# Supplementary Note: Side-Chain Edits at the Interface Between a Nanobody and a Response Regulator

## The target and its site

The target is a response regulator transcription factor from a Ktedonobacterales bacterium, possibly shown as a single domain. Response regulators commonly act in bacterial two-component signalling.

Target sequence: MSYPASLTVLVADPDRAQQQIVAECLRSRYQVVAARSIAETVDVIARSRPQILLLELDMPDGDALPLVRKIREERSTQHMIIACVTRRSAIRDKVTGFQAGADDYIVKPINPETFLWRVVLLSRLRQLTY

The binder is a nanobody, numbered sequentially along the chain shown.

Starting binder sequence: EVQLVESGGGLVQAGGSLRLFCAASGFILSDALIAWLRQAPGKRREWVALINSADFELYADSVKDRFTISRDNAKNTVSLQMNSLKPEDTAIYFCARYEGGGDYLWGQGTQVTVSS

Backbone model:
Amino acid sequence: MSYPASLTVLVADPDRAQQQIVAECLRSRYQVVAARSIAETVDVIARSRPQILLLELDMPDGDALPLVRKIREERSTQHMIIACVTRRSAIRDKVTGFQAGADDYIVKPINPETFLWRVVLLSRLRQLTY
Amino acid sequence: EVQLVESGGGLVQAGGSLRLFCAASGFILSDALIAWLRQAPGKRREWVALINSADFELYADSVKDRFTISRDNAKNTVSLQMNSLKPEDTAIYFCARYEGGGDYLWGQGTQVTVSS
């Protein structure tokens, strides 16, 4: 391609401070859109068609893990890069996240100095695999 | 005004089925994201199914393949077909319109009790 694709990252997280930190980390290289609940995440995915989803699993409307599975089941979204970004840190939670179809699992707190490059690696994974 | 009214709850034996209905007044359901949530005694309210304006459906793991959400645009209703009911499905079921920012407009709820 003669021009770089402008990738959109959806940050699905109910925490306003986390949203702001992640947006500041990513804004230099990505278009960042936000959602603060499962319901809003579903709507924003339809409207914005993000390539990358950064998903908090503990949402105010419930557990978001079923959304990971649903995204993998749908042809229109099955190739979306998904990273869980969550305080759930047990080994079982990580295994369950990867089994649901997540590409990465990032335990909070994030490191703001390195977070951009972790997302860049995820976007390169998408290019190499799909 | 804007209202959601649930109906169809009741007592049913395990393995049985119920169909819940949510009737909307004051707005068009097909333009909204509608969720069914439930609250069991002593537990937090949790979502079980949702449908958005583009007919995208999402189910909680605990009810997937047993519950089906559907919309009737002519009657301005959303329904929840609940099959293969289990005692752990016992709860007050709420229909809700998503308002943005994590907020819902709630109905009053309908009781579902599943006996073993």
């Amino acid at each position: 391609m003669s021009y770089p694709a402008s990738l959109t990252v959806l940050v699905a997280d109910p925490d306003r401070a986390q949203q702001q930190i992640v947006a500041e980390c990513l804004r230099s290289r990505y278009q960042v859109v936000a959602a603060r609940s499962i319901a809003e995440t579903v709507d924003v995915i339809a409207r914005s068609r993000p390539q990358i989803l950064l998903l908090e699993l503990d949402m105010p409307d419930g557990d978001a893990l079923p959304l990971v599975r649903k995204i993998r089941e749908e042809r229109s979204t099955q190739h979306m890069i998904i990273a869980c970004v969550t305080r759930r840190s047990a080994i079982r939670d990580k295994v369950t996240g990867f089994q649901a179809g997540a590409d990465d699992y990032i335990v909070k707190p994030i490191n703001p100095e390195t977070f951009l490059w972790r997302v860049v690696l995820l976007s390169r994974l998408r290019q190499l695999t799909y | 005004e804007v209202q959601l009214v649930e109906s169809g709850g009741g007592l049913v034996q395990a393995g049985g089925s119920l169909r819940l209905f949510c009737a909307a007044s004051g707005f068009i359901l097909s333009d909204a994201l509608i969720a069914w949530l439930r609250q069991a005694p002593g537990k937090r309210r949790e979502w079980v199914a949702l449908i958005n304006s583009a007919d995208f459906e999402l189910y909680a793991d605990s009810v997937k393949d047993r519950f089906t959400i559907s919309r009737d645009n002519a009657k301005n209703t959303v329904s929840l077909q609940m099959n293969s009911l289990k005692p752990e499905d016992t709860a007050i079921y709420f229909c809700a319109r998503y308002e943005g920012g994590g907020d819902y407009l709630w109905g009053q709820g309908t009781q579902v009790t599943v006996s073993s």

The site joins two helical stretches of the target, I38 to D43 and P66 to E73, with nearby loops around R36 and S37, M59 to D63, and E74. It mixes greasy surface (I38, A39, V42, P66, L67) with acidic and basic residues. In the starting model, the binder's CDR2 lies along V42, L67 and K70, its CDR1 and CDR3 meet A39, and its framework residue W47 covers I38, D61, G62 and P66.

Structures and outcomes alike are computed here; no binding was measured. Each round tested one edit on the best design so far.

## CDR2 and CDR1 against the helices

The first round made the edit F56V in CDR2. The variant ranked lower than the starting design in the predictions, so F56 stayed. In the starting model, the binder's F56 rested against the target's V42 and K70. No reliable placement was obtained for V56, so its own contacts are unknown. Valine is smaller and lacks an aromatic ring, which probably left this surface less well covered.

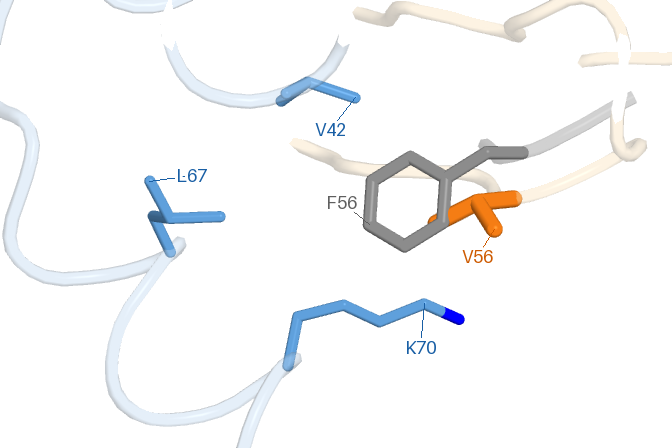
Close-up of F56V, with the old side chain in gray, the new one in orange and the target's V42, L67 and K70 in blue. Only one of the repeated predictions is pictured each time, with dashes for its possible hydrogen bonds; the description keeps to bonds found in a majority of the models.

The next round moved to CDR1 with L33A. This edit was computed to be unfavorable, and the leucine was retained. L33 touched the target's A39 through a greasy contact, while the model could not place A33 with confidence. A likely reason is lost bulk: alanine keeps the nonpolar character but offers much less surface.

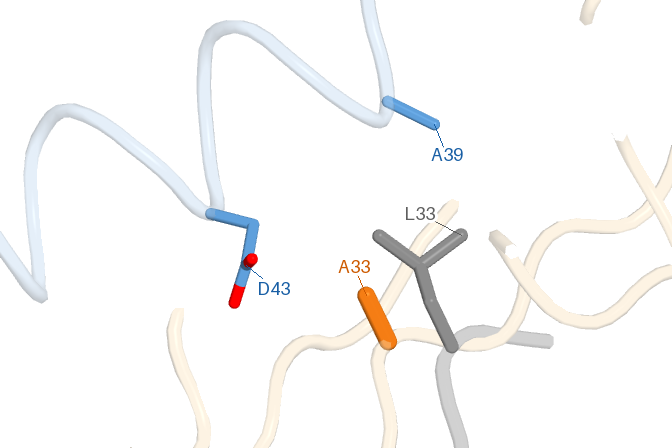
Close-up of L33A beside the target's A39 and D43.

The same position was then given a long, charged side chain, L33R. The modelled interface deteriorated again, and L33 remained in the best design so far. R33 also lacked a dependable pose, so any new partner it found cannot be named. Arginine brings length but also a positive charge, which seems a poor replacement for a nonpolar side chain resting on A39.

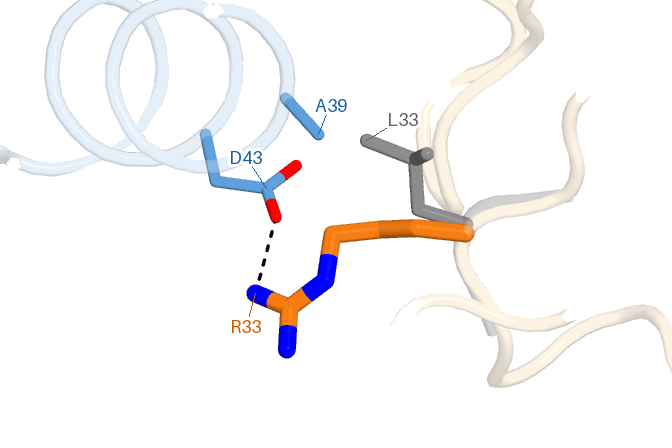
Close-up of L33R beside the target's A39 and D43.

L50W enlarged a CDR2 side chain. It brought a predicted loss, and L50 was kept. The original leucine made only slight contact with the target's I38 and V42, which might suggest room for something larger. W50 could not be positioned reliably, however. One plausible reading is that tryptophan was too bulky for this spot, though the contacts cannot confirm it.

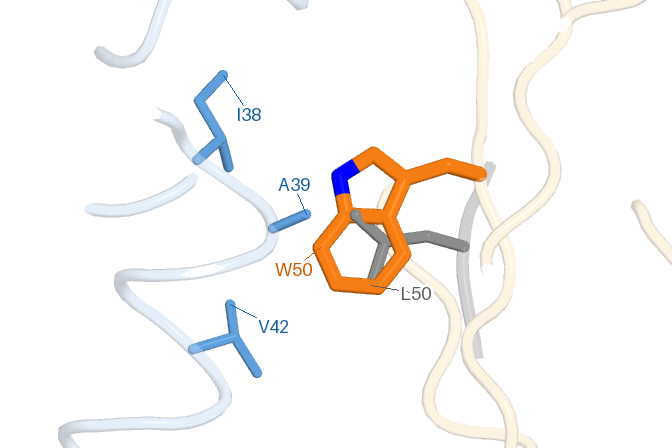
Close-up of L50W with the target's I38, A39 and V42.

## CDR3 beside S37, A39 and E40

In CDR3, Y98H exchanged one ring for a smaller, more polar one. The variant ranked higher and became the best design so far. Y98 had lain against the target's A39 and E40. H98 kept both contacts and added a hydrogen bond to the target's S37. That extra polar contact may account for the predicted gain, since nothing was given up at A39 or E40.

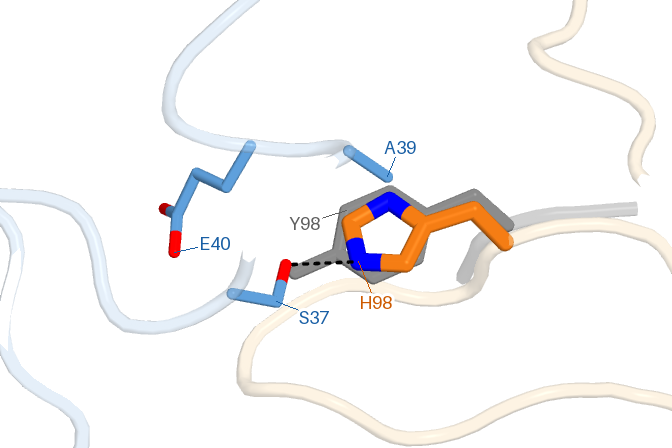
Close-up of Y98H with the target's S37, A39 and E40.

## Back to CDR2: positions 56 and 59

With H98 in place, F56A cut the CDR2 phenylalanine down to a methyl group. The predicted loss was large, and F56 stayed. Its contacts with the target's V42 and K70 had no confidently modelled counterpart in A56. Alanine is smaller still than the valine tried earlier, so the result fits the inference that this position needs bulk.

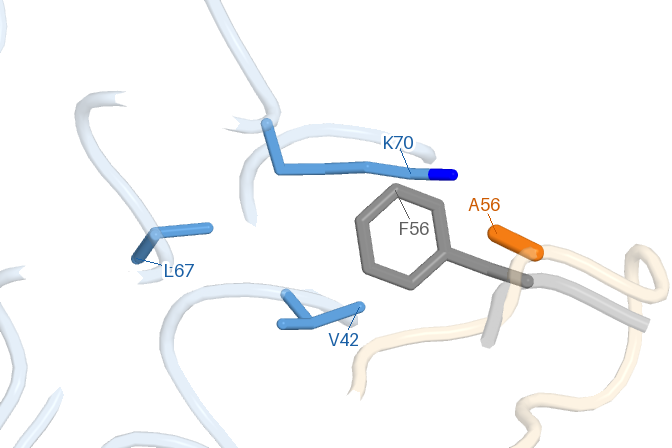
Close-up of F56A with the target's V42, L67 and K70.

Y59N, also in CDR2, replaced an aromatic residue with a small polar one. It was computed to be unfavorable, and Y59 was retained. Here the contacts offer little help: both Y59 and N59 only grazed the target's P66. The cause of the lower ranking remains open.

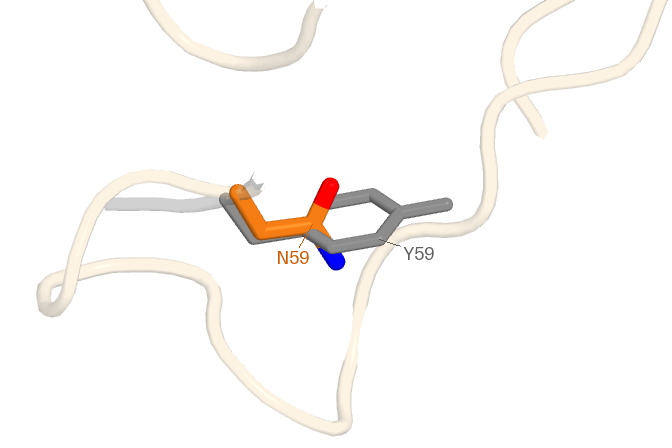
Close-up of Y59N, where no target residue is close enough to be drawn.

## CDR3 beside the target's D61

Y104A removed the ring and hydroxyl of a CDR3 tyrosine. The modelled interface deteriorated, so Y104 was kept. The tyrosine had both touched the target's D61 and formed a hydrogen bond to it. A104 had no trustworthy pose, but alanine's side chain cannot form a hydrogen bond, and losing that interaction probably contributed.

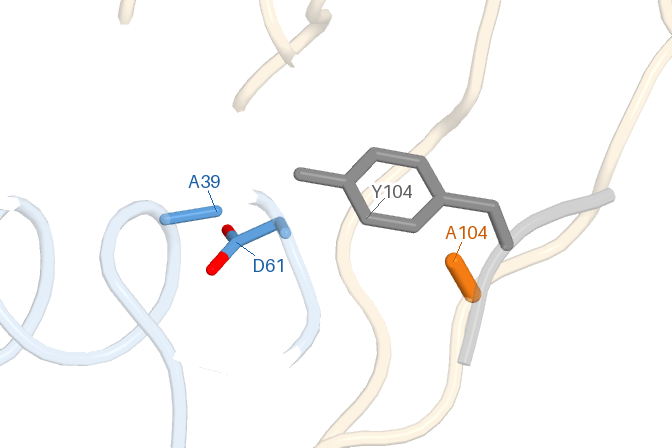
Close-up of Y104A with the target's A39 and D61.

Y104K put a positive charge at the same position. This variant ranked far lower and was set aside. Since the target's D61 is acidic, lysine might have looked like a natural partner. No confident placement showed such a pairing, and the prediction suggests that opposite charge alone did not make up for the lost tyrosine.

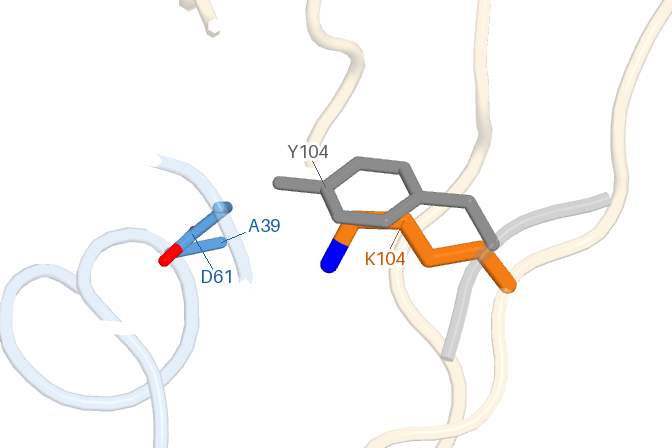
Close-up of Y104K with the target's A39 and D61.

Y104R tried the other long basic side chain. It too brought a large predicted loss, leaving Y104 in the best design so far. R104 can form hydrogen bonds and carries a charge opposite to that of D61, yet its pose was also unreliable. As with lysine, the likely lesson is that a basic group does not substitute for the aromatic, uncharged tyrosine.

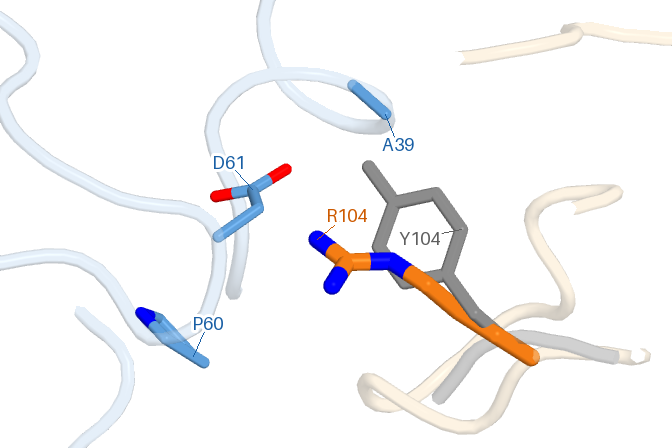
Close-up of Y104R, laid onto the earlier design's pose, with the target's A39, P60 and D61.

## CDR2 across V42, L67 and K70

F56W returned to position 56 with a larger aromatic side chain. The predicted gain was large, and W56 was carried forward. F56 had met the target's V42 and K70; W56 kept both and reached L67 and E74 as well. The broader aromatic surface is a reasonable explanation, in keeping with the losses seen for valine and alanine. Elsewhere, H98 exchanged its hydrogen bond to S37 for one to the target's D43.

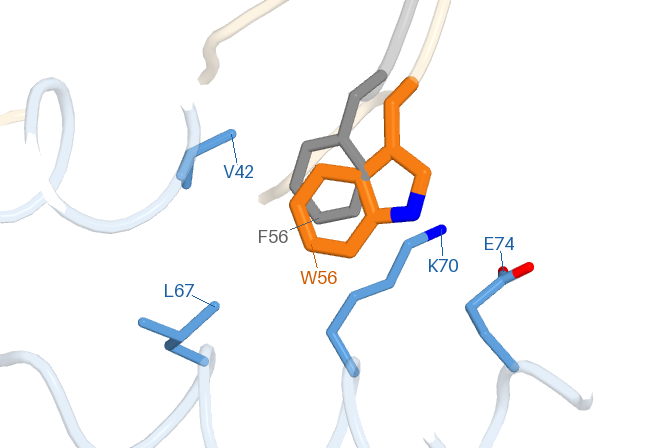
Close-up of F56W with the target's V42, L67, K70 and E74.

L50Y tested a second aromatic residue at position 50. It ranked far lower, and L50 stayed. The leucine had rested on the target's V42. Y50 instead met I38 and A39 and gained a hydrogen bond to D61, while W56 gained one to E74. Against these additions, the binder's Y104 lost its packing contact with D61. The larger, more polar side chain may have disturbed that neighboring interaction, so new contacts did not amount to a better interface.

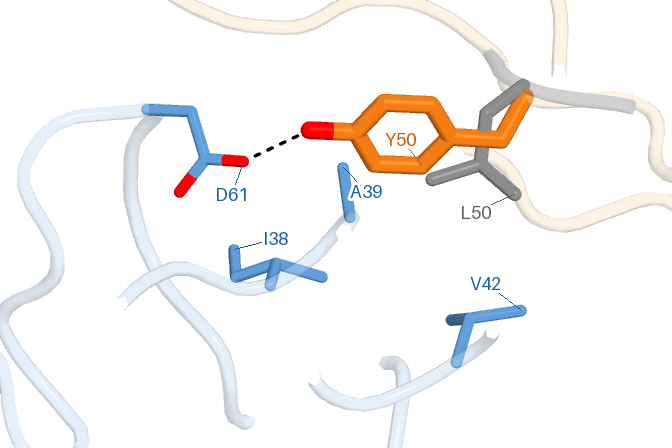
Close-up of L50Y with the target's I38, A39, V42 and D61.

## The CDR3 loop beside R36 and P60

G102P replaced the most flexible residue type with the most restricted one. The modelled interface improved, and P102 joined the best design so far. G102 had used its backbone for a hydrogen bond to the target's E40. P102 gave that up but rested on R36 and P60, and the neighboring G101 gained a backbone hydrogen bond to S37. Proline's added nonpolar surface probably helped, although the change at G101 came with it and cannot be separated out.

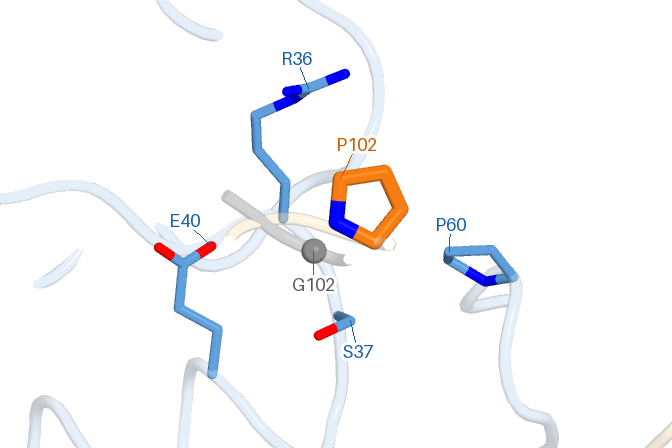
Close-up of G102P with the target's R36, S37, E40 and P60.

## CDR2 beside K70

E57I exchanged an acidic side chain for a greasy one. The predicted ranking was essentially unchanged, so E57 was kept. Both residues made the same backbone hydrogen bond to the target's K70. Because that bond does not use the side chain, its survival offers a simple reason for the level result. The binder's own D61 also gained contact with the target's P66, without a clear benefit.

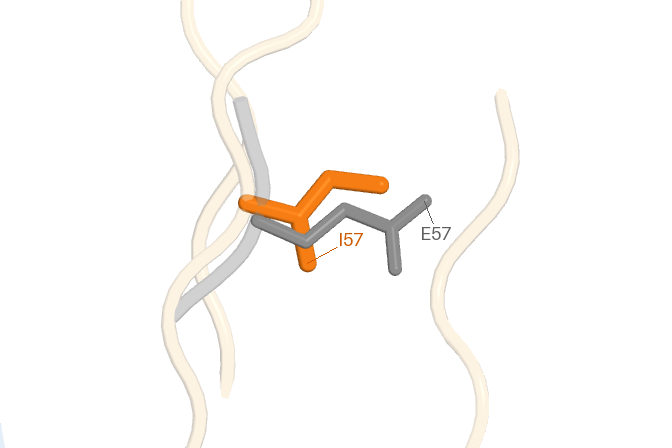
Close-up of E57I, where no target residue is close enough to be drawn.

## CDR3 and D61 once more

Y104N offered a smaller, uncharged polar side chain. It was computed to be strongly unfavorable, and Y104 remained. The tyrosine had contacted the target's A39 and D61 and hydrogen-bonded to D61; N104 held no steady contact. G101 also lost its backbone hydrogen bonds to S37 and E40, and P102 lost its contact with R36. Polarity without an aromatic ring was apparently not enough here.

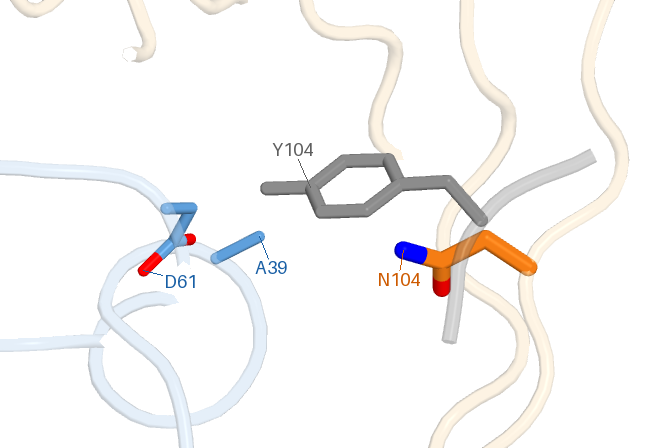
Close-up of Y104N with the target's A39 and D61.

## The assembled interface

The best design overall combines Y98H, F56W and G102P, and ranks far higher than the starting design in the predictions.

Final binder sequence: EVQLVESGGGLVQAGGSLRLFCAASGFILSDALIAWLRQAPGKRREWVALINSADWELYADSVKDRFTISRDNAKNTVSLQMNSLKPEDTAIYFCARHEGGPDYLWGQGTQVTVSS

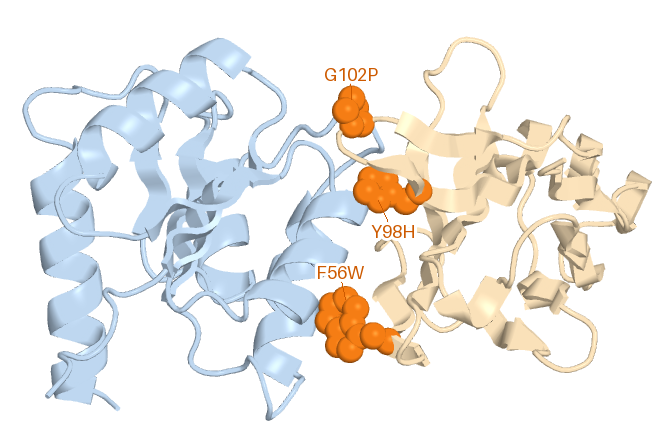
The whole final complex, with the target in pale blue, the binder in pale orange and the side chains that differ from the start as orange spheres.

## What this target wants from a binder

The predictions favor a broad aromatic side chain at position 56, where tryptophan spans V42, L67, K70 and E74; smaller nonpolar residues fared worse. They favor leucine at positions 33 and 50. At 33, both truncation and positive charge were unfavorable; at 50, both larger aromatics were, even when one gained contacts.

At position 104, tyrosine is favored for pairing an aromatic ring with a hydrogen bond to the target's D61. Alanine, asparagine and the basic residues all ranked lower, so neither polarity nor opposite charge should be assumed to suffice. Histidine at 98 and proline at 102 are favored over the original residues, though each was the only replacement tried there. Position 57 appears tolerant of isoleucine, while the preference for Y59 over asparagine remains unexplained.

Framework contacts, including W47 with D61 and P66, the binder's D61 with R69, and K64 with E73, also support the final model. They were never edited, so their importance is untested.